# Reading a nanobody interface with a WXG100 protein

The target is a Mycobacteroides protein of the WXG100 family, associated with type VII secretion; the sequence may represent one domain of it. The site lies mostly on helices and includes a short stretch of loop.

Target sequence: MAERSYDLDAMQEHIDFLTKQIESLTDQAKNVERTAEGVLSQYEGQGAEKFMEASAEWRTKFAQHLESLGALRDRIKITHGNYLDARTKNREMFPGA

The binder is a nanobody, whose three variable loops are CDR1, CDR2 and CDR3.

Starting sequence: QVQLQESGGGLVQAGGSLRLSCAVSGSGFDIFVNDWYRQAPGKQRELVASLLSTSGAFYADSVKGRFTITRDNAKNTVYLQMNSLKPEDTAVYYCHAIILRTGPDSGVYQYWGQGTQVTVSS

Predicted structure:
Amino acid sequence: MAERSYDLDAMQEHIDFLTKQIESLTDQAKNVERTAEGVLSQYEGQGAEKFMEASAEWRTKFAQHLESLGALRDRIKITHGNYLDARTKNREMFPGA
Amino acid sequence: QVQLQESGGGLVQAGGSLRLSCAVSGSGFDIFVNDWYRQAPGKQRELVASLLSTSGAFYADSVKGRFTITRDNAKNTVYLQMNSLKPEDTAVYYCHAIILRTGPDSGVYQYWGQGTQVTVSS
Repeated sequence: MAERSYDLDAMQEHIDFLTKQIESLTDQAKNVERTAEGVLSQYEGQGAEKFMEASAEWRTKFAQHLESLGALRDRIKITHGNYLDARTKNREMFPGA
Repeated sequence: QVQLQESGGGLVQAGGSLRLSCAVSGSGFDIFVNDWYRQAPGKQRELVASLLSTSGAFYADSVKGRFTITRDNAKNTVYLQMNSLKPEDTAVYYCHAIILRTGPDSGVYQYWGQGTQVTVSS
């Protein structure tokens, strides 16, 4: 049976990477929203309403995607903490043995 | 934790006015977008008004000129002033917020209110 070593540093690196990716995507969403606001402030009528609706739909779906990435990051955080706890309990269960 | 609390719905005669409120509770976030949606029986939820950032307010054509969305940043409360109401405006109105958090819980989160009924009688 292969020995499995927990790579807690790699888990932390994944958490950090996802956090940075979420921040970067959030900044991109702000830029898209600013562009959409600029377009909408200059136009009226049926085309502007359809653009407003499409932009809102995009934002909602984008937010759902970012929520899923955040949930993945948070799940890795929980798993990381559980492995740390398990390692600590194993050391404490048989001290000096 | 973030919660949206809607209020101000009710029964009103055609031509009347209502003001909906949506209070966003909690701290440690910035509100990125506030929207109002509505859903009439048997129909899909539709966008009524969007307040983008702090400055851009945009409306569906069916309500433009009659509805106004505003936000009180000190109270984290968004309002929908509805004037010249028509029977076609009858629906459950939902507040929607997209928020941004920083720090260890950084991310983008969206929240929906439970809805408030608006009924416009002829």

Numbering is sequential along each chain and follows no antibody scheme. Nothing here rests on measurement: every structure and outcome is predicted. Each step swaps binder residues in the current lead, the best design so far, and is compared with it.

## Target Asp74 and the surface around Glu37

Step 1 swaps Gly107 to Arg in CDR3. The calculation favors it, and it becomes the current lead. Glycine only grazes target Ile22, whereas arginine lies along target Gly70 and Ala71 and forms a salt bridge with Asp74. A long side chain with a positive tip plausibly suits small residues beside an acid. The loop also adjusts: binder Asp105 pairs with target Lys77, while Pro104 and Ser106 each give up a hydrogen bond.

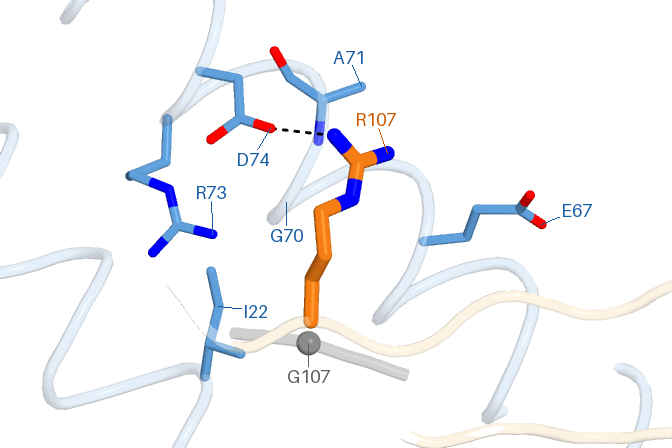
Gly107 to Arg near target Gly70, Ala71 and Asp74, with the old side chain gray, the new one orange and target residues blue. These views use one predicted model apiece and draw its polar contacts as dashes; only those that persist from model to model count as bonds in the text.

Step 2, Phe58 to Leu in CDR2, scores far below the current lead. The ring covers target Glu37, Leu40, Ser41 and Met52; leucine reaches only Leu40 and Met52, and binder Thr54 loses its hydrogen bond to Glu37. Hydrophobicity alone seems insufficient without the ring's breadth.

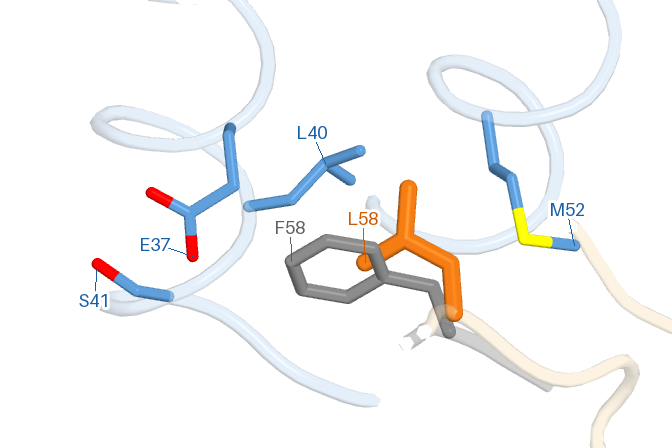
Phe58 to Leu beside target Glu37, Leu40, Ser41 and Met52.

Step 3 combines Thr54 to Glu in CDR2 with Tyr109 to Gly in CDR3, and is disfavored. Threonine's hydrogen bond to target Glu37 disappears, and the new acid, which Glu37 may repel, finds no stable partner. Position 109 only brushes target Glu67 either way, but binder Arg107 slips off Gly70 and Ala71, so either swap could be responsible.

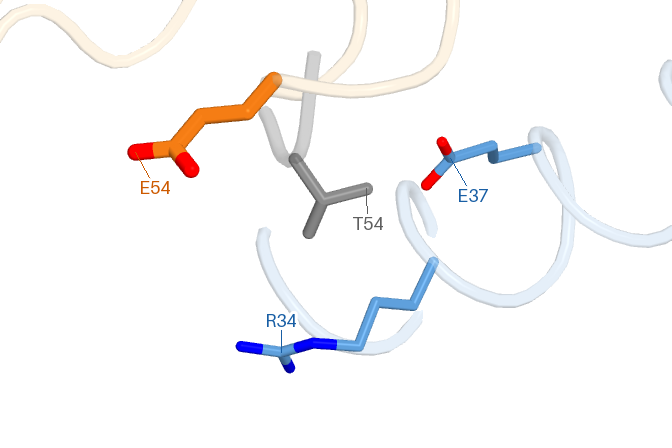
Thr54 to Glu near target Arg34 and Glu37.

## The helical face around target Thr26 and Arg59

Step 4 makes two CDR3 swaps, Ser106 to Trp and Val108 to Trp. The pair scores above the current lead and is carried forward. Trp106 keeps serine's backbone hydrogen bond to target Arg73 and adds contact with Glu23 and Thr26. Valine touches target Ala63 and Leu66; Trp108 extends over Thr26, Ala29 and Phe62 as well, and hydrogen-bonds to Thr26. Large rings appear to suit this surface, though the step cannot divide the credit.

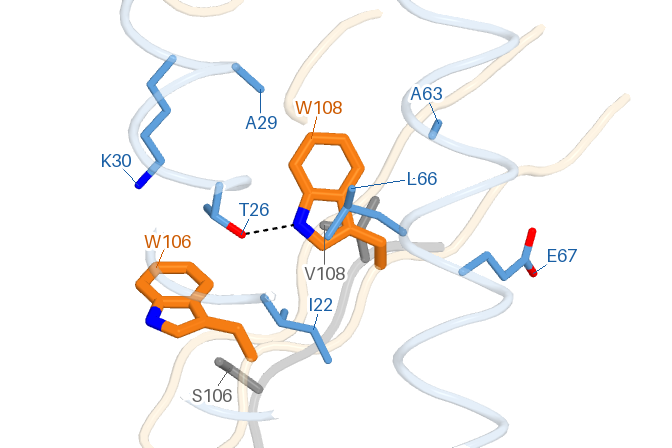
Ser106 to Trp and Val108 to Trp among target Thr26, Ala29, Ala63 and Leu66.

Step 5, Arg107 to Gln with Trp108 to Pro, is strongly disfavored. The calculation cannot place this binder reliably, so its contacts are unknown. Glutamine lacks the charge that pairs with target Asp74, and proline removes the large ring while constraining the backbone.

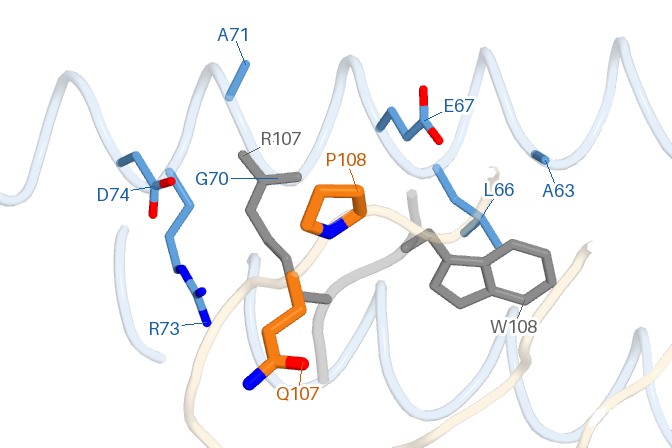
Arg107 to Gln and Trp108 to Pro near target Leu66, Gly70 and Asp74.

In step 6, Leu52 to Ile in CDR2 and Leu100 to Val in CDR3 together score below the current lead. Position 52 shifts from target Glu37 to Glu33 and Arg59, and binder Gly56 loses its backbone bond to Glu37. Valine gives up leucine's faint contact with target Thr26 and Lys30. Branching near the backbone may unsettle either loop.

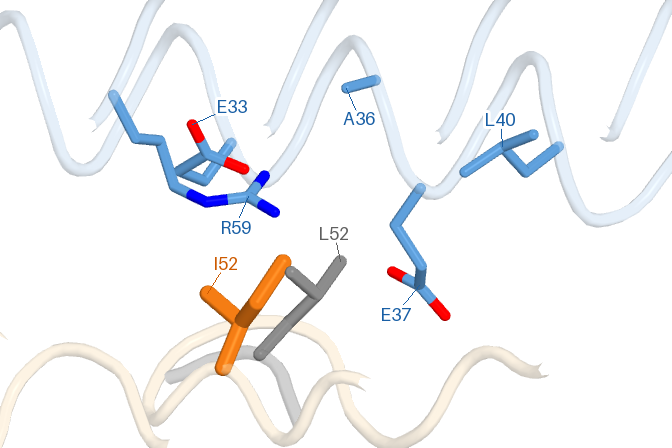
Leu52 to Ile near target Glu33, Glu37 and Arg59.

Step 7 returns Trp108 to Val, and the calculation disfavors it. Only the contacts with target Ala63 and Leu66 survive; the wider coverage and the Thr26 hydrogen bond go. Because Trp106 stays, this isolates a contribution from Trp108.

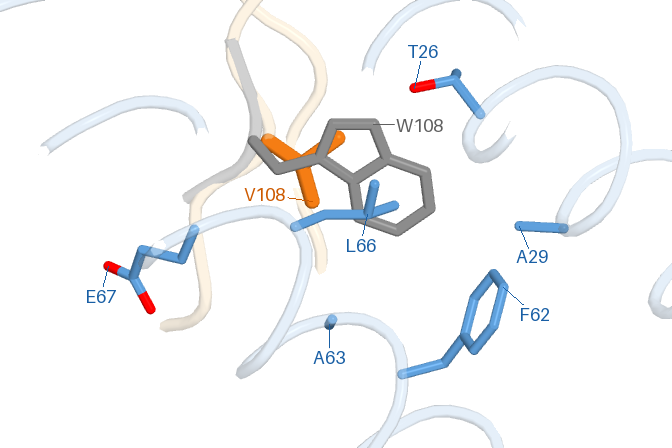
Trp108 to Val beside target Thr26, Phe62, Ala63 and Leu66.

Step 8 pairs Asp35 to Ser in CDR1 with Tyr59 to Leu in CDR2, and scores far below the current lead. No dependable arrangement of the complex emerges. Serine cannot reproduce aspartate's salt bridge with target Arg59. Binder Tyr59 hardly meets target Met52, but might support the nanobody's own fold, so the cause stays open.

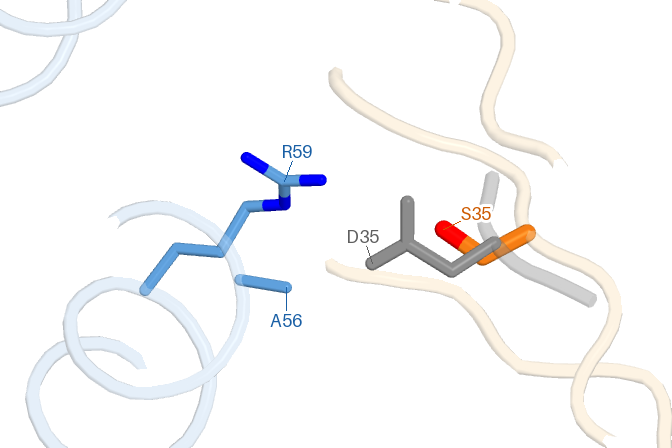
Asp35 to Ser near target Ala56 and Arg59, with the variant laid onto the earlier design's pose.

## The CDR2 patch and the CDR3 tip

Step 9, Ser55 to Trp in CDR2 with Arg107 to Val in CDR3, is heavily disfavored. The binder's position is again uncertain. A bulky ring replaces a serine that skims target Glu37, and valine has neither the reach nor the charge to pair with target Asp74.

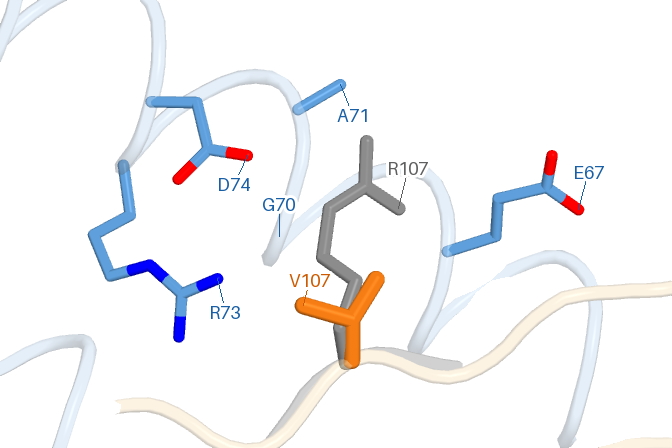
Arg107 to Val near target Gly70, Ala71 and Asp74.

Step 10 swaps Phe58 to Tyr in CDR2 and Gln110 to Glu in CDR3. It scores far below the current lead. Tyrosine keeps target Met52 but leaves Glu37 and Leu40, and CDR2 rearranges its hydrogen bonds to Glu37. Glu110 trades a bond to the target Thr60 backbone for bonds to Gln64 and Glu67. The added hydroxyl may fit poorly, although the added charge could also matter.

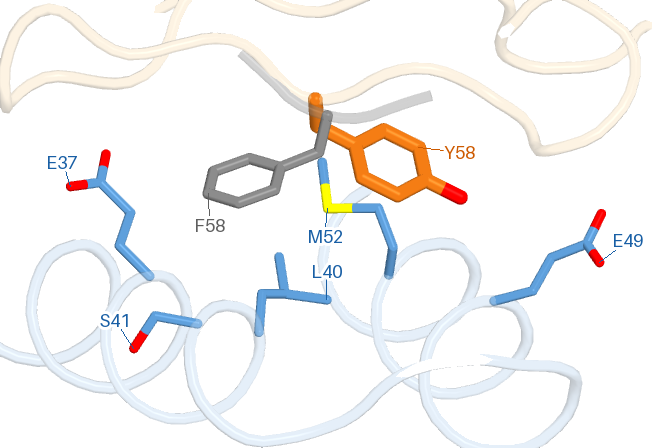
Phe58 to Tyr beside target Glu37, Leu40 and Met52.

With Asp105 to Leu and Arg107 to Asn, both in CDR3, step 11 is strongly disfavored. Leucine rests against target Asp74, while asparagine bonds to the backbone of target Leu66 and Glu67. These neutral contacts apparently cannot replace the lost salt bridges to Lys77 and Asp74.

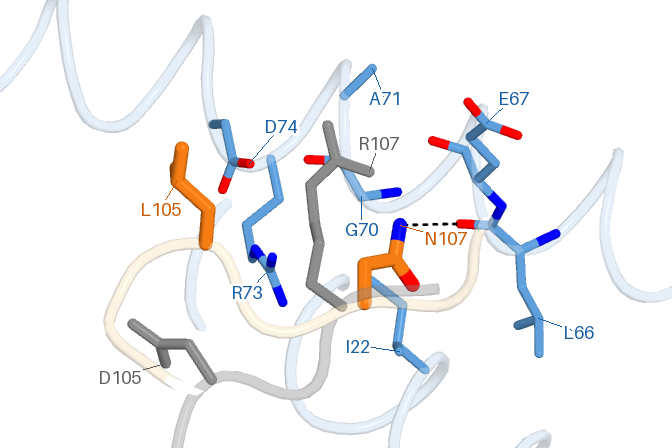
Asp105 to Leu and Arg107 to Asn near target Leu66, Glu67 and Asp74.

Step 12 swaps Gly103 to Val and Asp105 to Gly in CDR3. The calculation favors the pair, giving a new current lead. Position 103 makes no lasting target contact before or after. Gly105 gives up the salt bridge to target Lys77 but forms backbone hydrogen bonds with Glu23 and Arg73, perhaps because glycine lets the loop bend closer. Neither swap is tested alone. Elsewhere, binder Ser53 gains bonds to target Glu33, and binder Asp35 loses its salt bridge to Arg59, which therefore looks dispensable here.

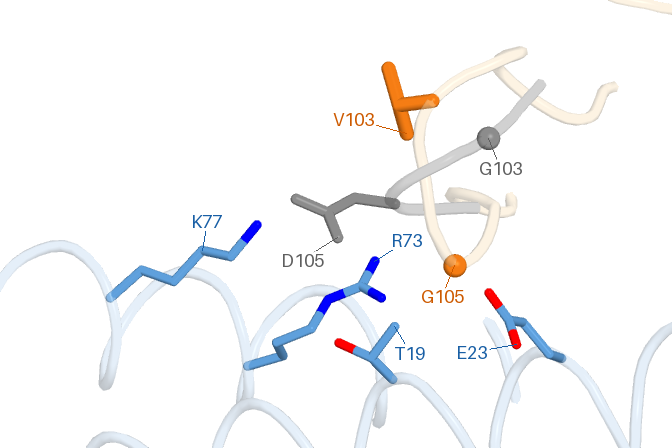
Gly103 to Val and Asp105 to Gly near target Glu23, Arg73 and Lys77.

Step 13, Phe58 to Val in CDR2 with Arg107 to Asn in CDR3, scores far below the current lead. Valine holds target Leu40 and Met52 but not Glu37, which also loses its bonds to binder Thr54 and Gly56. Asparagine bonds to target Arg73, abandoning Gly70, Ala71 and Asp74. Both shorter side chains probably cost something.

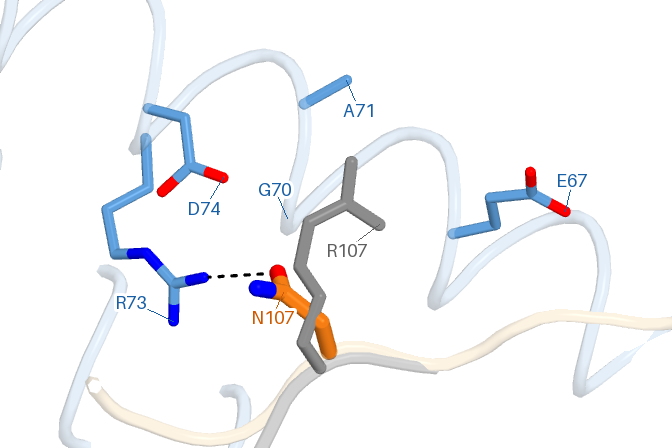
Arg107 to Asn near target Gly70, Arg73 and Asp74.

## Target Lys30 and the neighboring helical surface

Step 14 combines Ser55 to Asp in CDR2 with Leu100 to Trp in CDR3, and the calculation disfavors it. Trp100 leans more firmly on target Lys30 than leucine does. Asp55 loses serine's light contact with target Glu37, and binder Leu52 and Ser53 let go of Glu33. Repulsion between acids is a possible explanation, though untested alone.

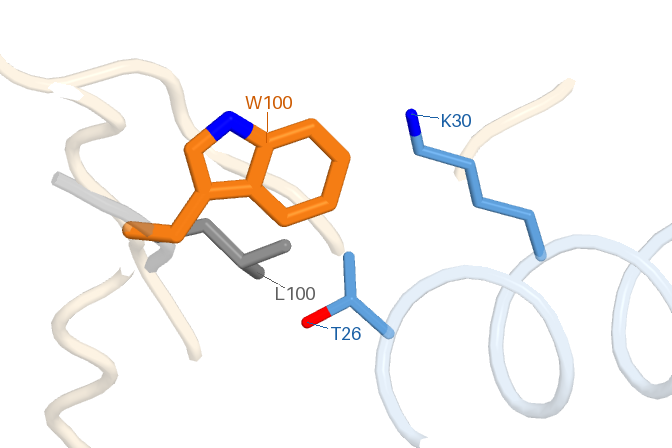
Leu100 to Trp beside target Thr26 and Lys30.

Step 15, Gly56 to Asn in CDR2 with Trp108 to Val in CDR3, scores far below the current lead. Asparagine still hydrogen-bonds to target Glu37, now through its side chain. Valine again retreats to target Ala63 and Leu66, and binder Gly105 loses its backbone bonds. The missing ring likely explains part of the drop.

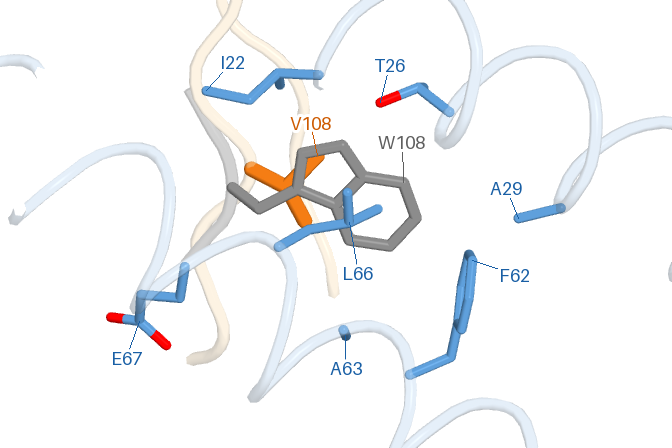
Trp108 to Val among target Thr26, Ala29, Phe62 and Leu66.

Step 16 swaps Trp108 to Asn alone, and is strongly disfavored. No binding mode is predicted with confidence. Asparagine can donate a hydrogen bond, as tryptophan does to target Thr26, but offers little nonpolar surface, suggesting that hydrophobic coverage is central here.

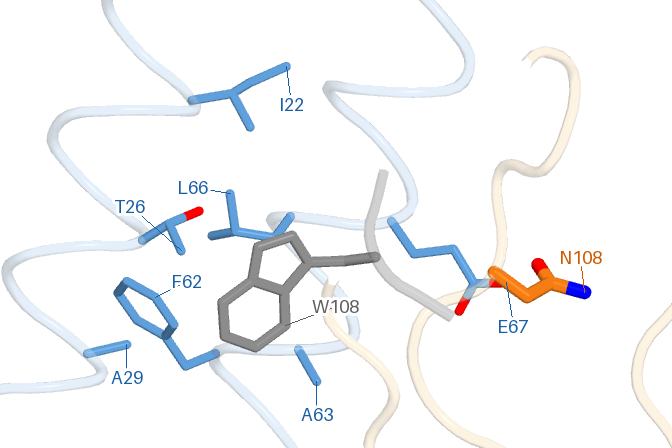
Trp108 to Asn near target Thr26, Phe62 and Leu66, with the variant laid onto the earlier design's pose.

Step 17, Pro104 to Leu with Gly105 to Ile in CDR3, scores far below the current lead. Leucine loses proline's slight contact with target Glu23 and Arg73. Isoleucine touches Arg73 but lacks glycine's backbone bonds, and binder Trp108 leaves target Phe62. Replacing both proline and glycine probably reshapes the turn.

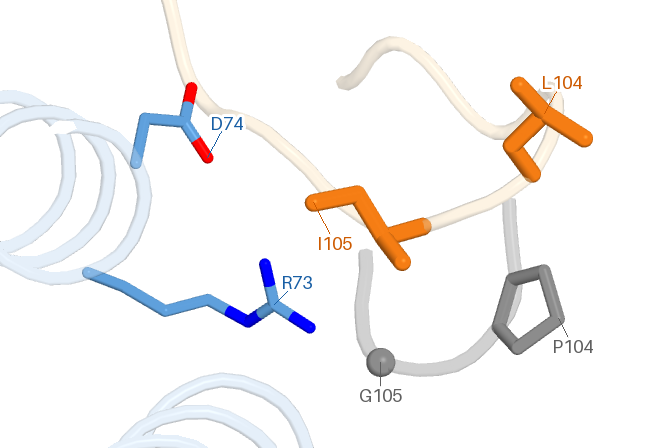
Pro104 to Leu and Gly105 to Ile near target Arg73 and Asp74, with the old binder laid onto the new pose.

## The whole interface

The best design comes from step 12 and carries Val103, Gly105, Trp106, Arg107 and Trp108, all in CDR3. It scores far above the start, and its interface is predicted with confidence.

Final sequence: QVQLQESGGGLVQAGGSLRLSCAVSGSGFDIFVNDWYRQAPGKQRELVASLLSTSGAFYADSVKGRFTITRDNAKNTVYLQMNSLKPEDTAVYYCHAIILRTVPGWRWYQYWGQGTQVTVSS

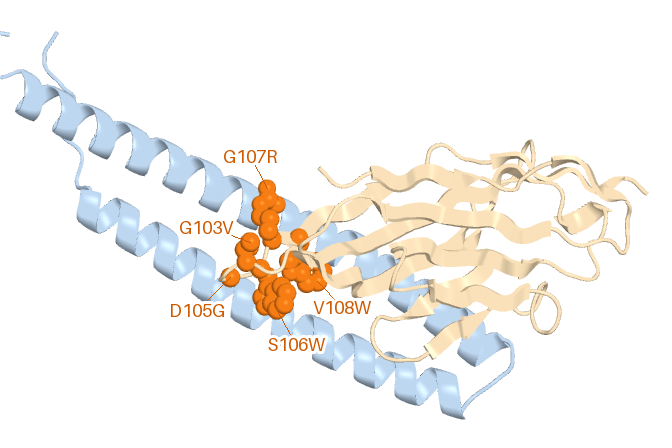
The final complex, with the target pale blue, the binder pale orange and side chains that differ from the start as orange spheres.

The predictions favor three main anchors on the binder, each supported by a single swap. Position 108 wants tryptophan, spanning the largely nonpolar target patch of Thr26, Ala29, Phe62, Ala63 and Leu66. Position 107 wants a long, positive side chain reaching target Asp74. Position 58 wants phenylalanine across target Glu37, Leu40 and Met52.

With less certainty, since the evidence comes from paired swaps, they favor Trp106 against target Glu23 and Thr26, a proline and glycine at binder positions 104 and 105, and small, neutral CDR2 residues bonding to target Glu33 and Glu37. They argue against shrinking the anchors, adding acids near target Glu37, or putting bulky hydrophobic side chains at binder position 105.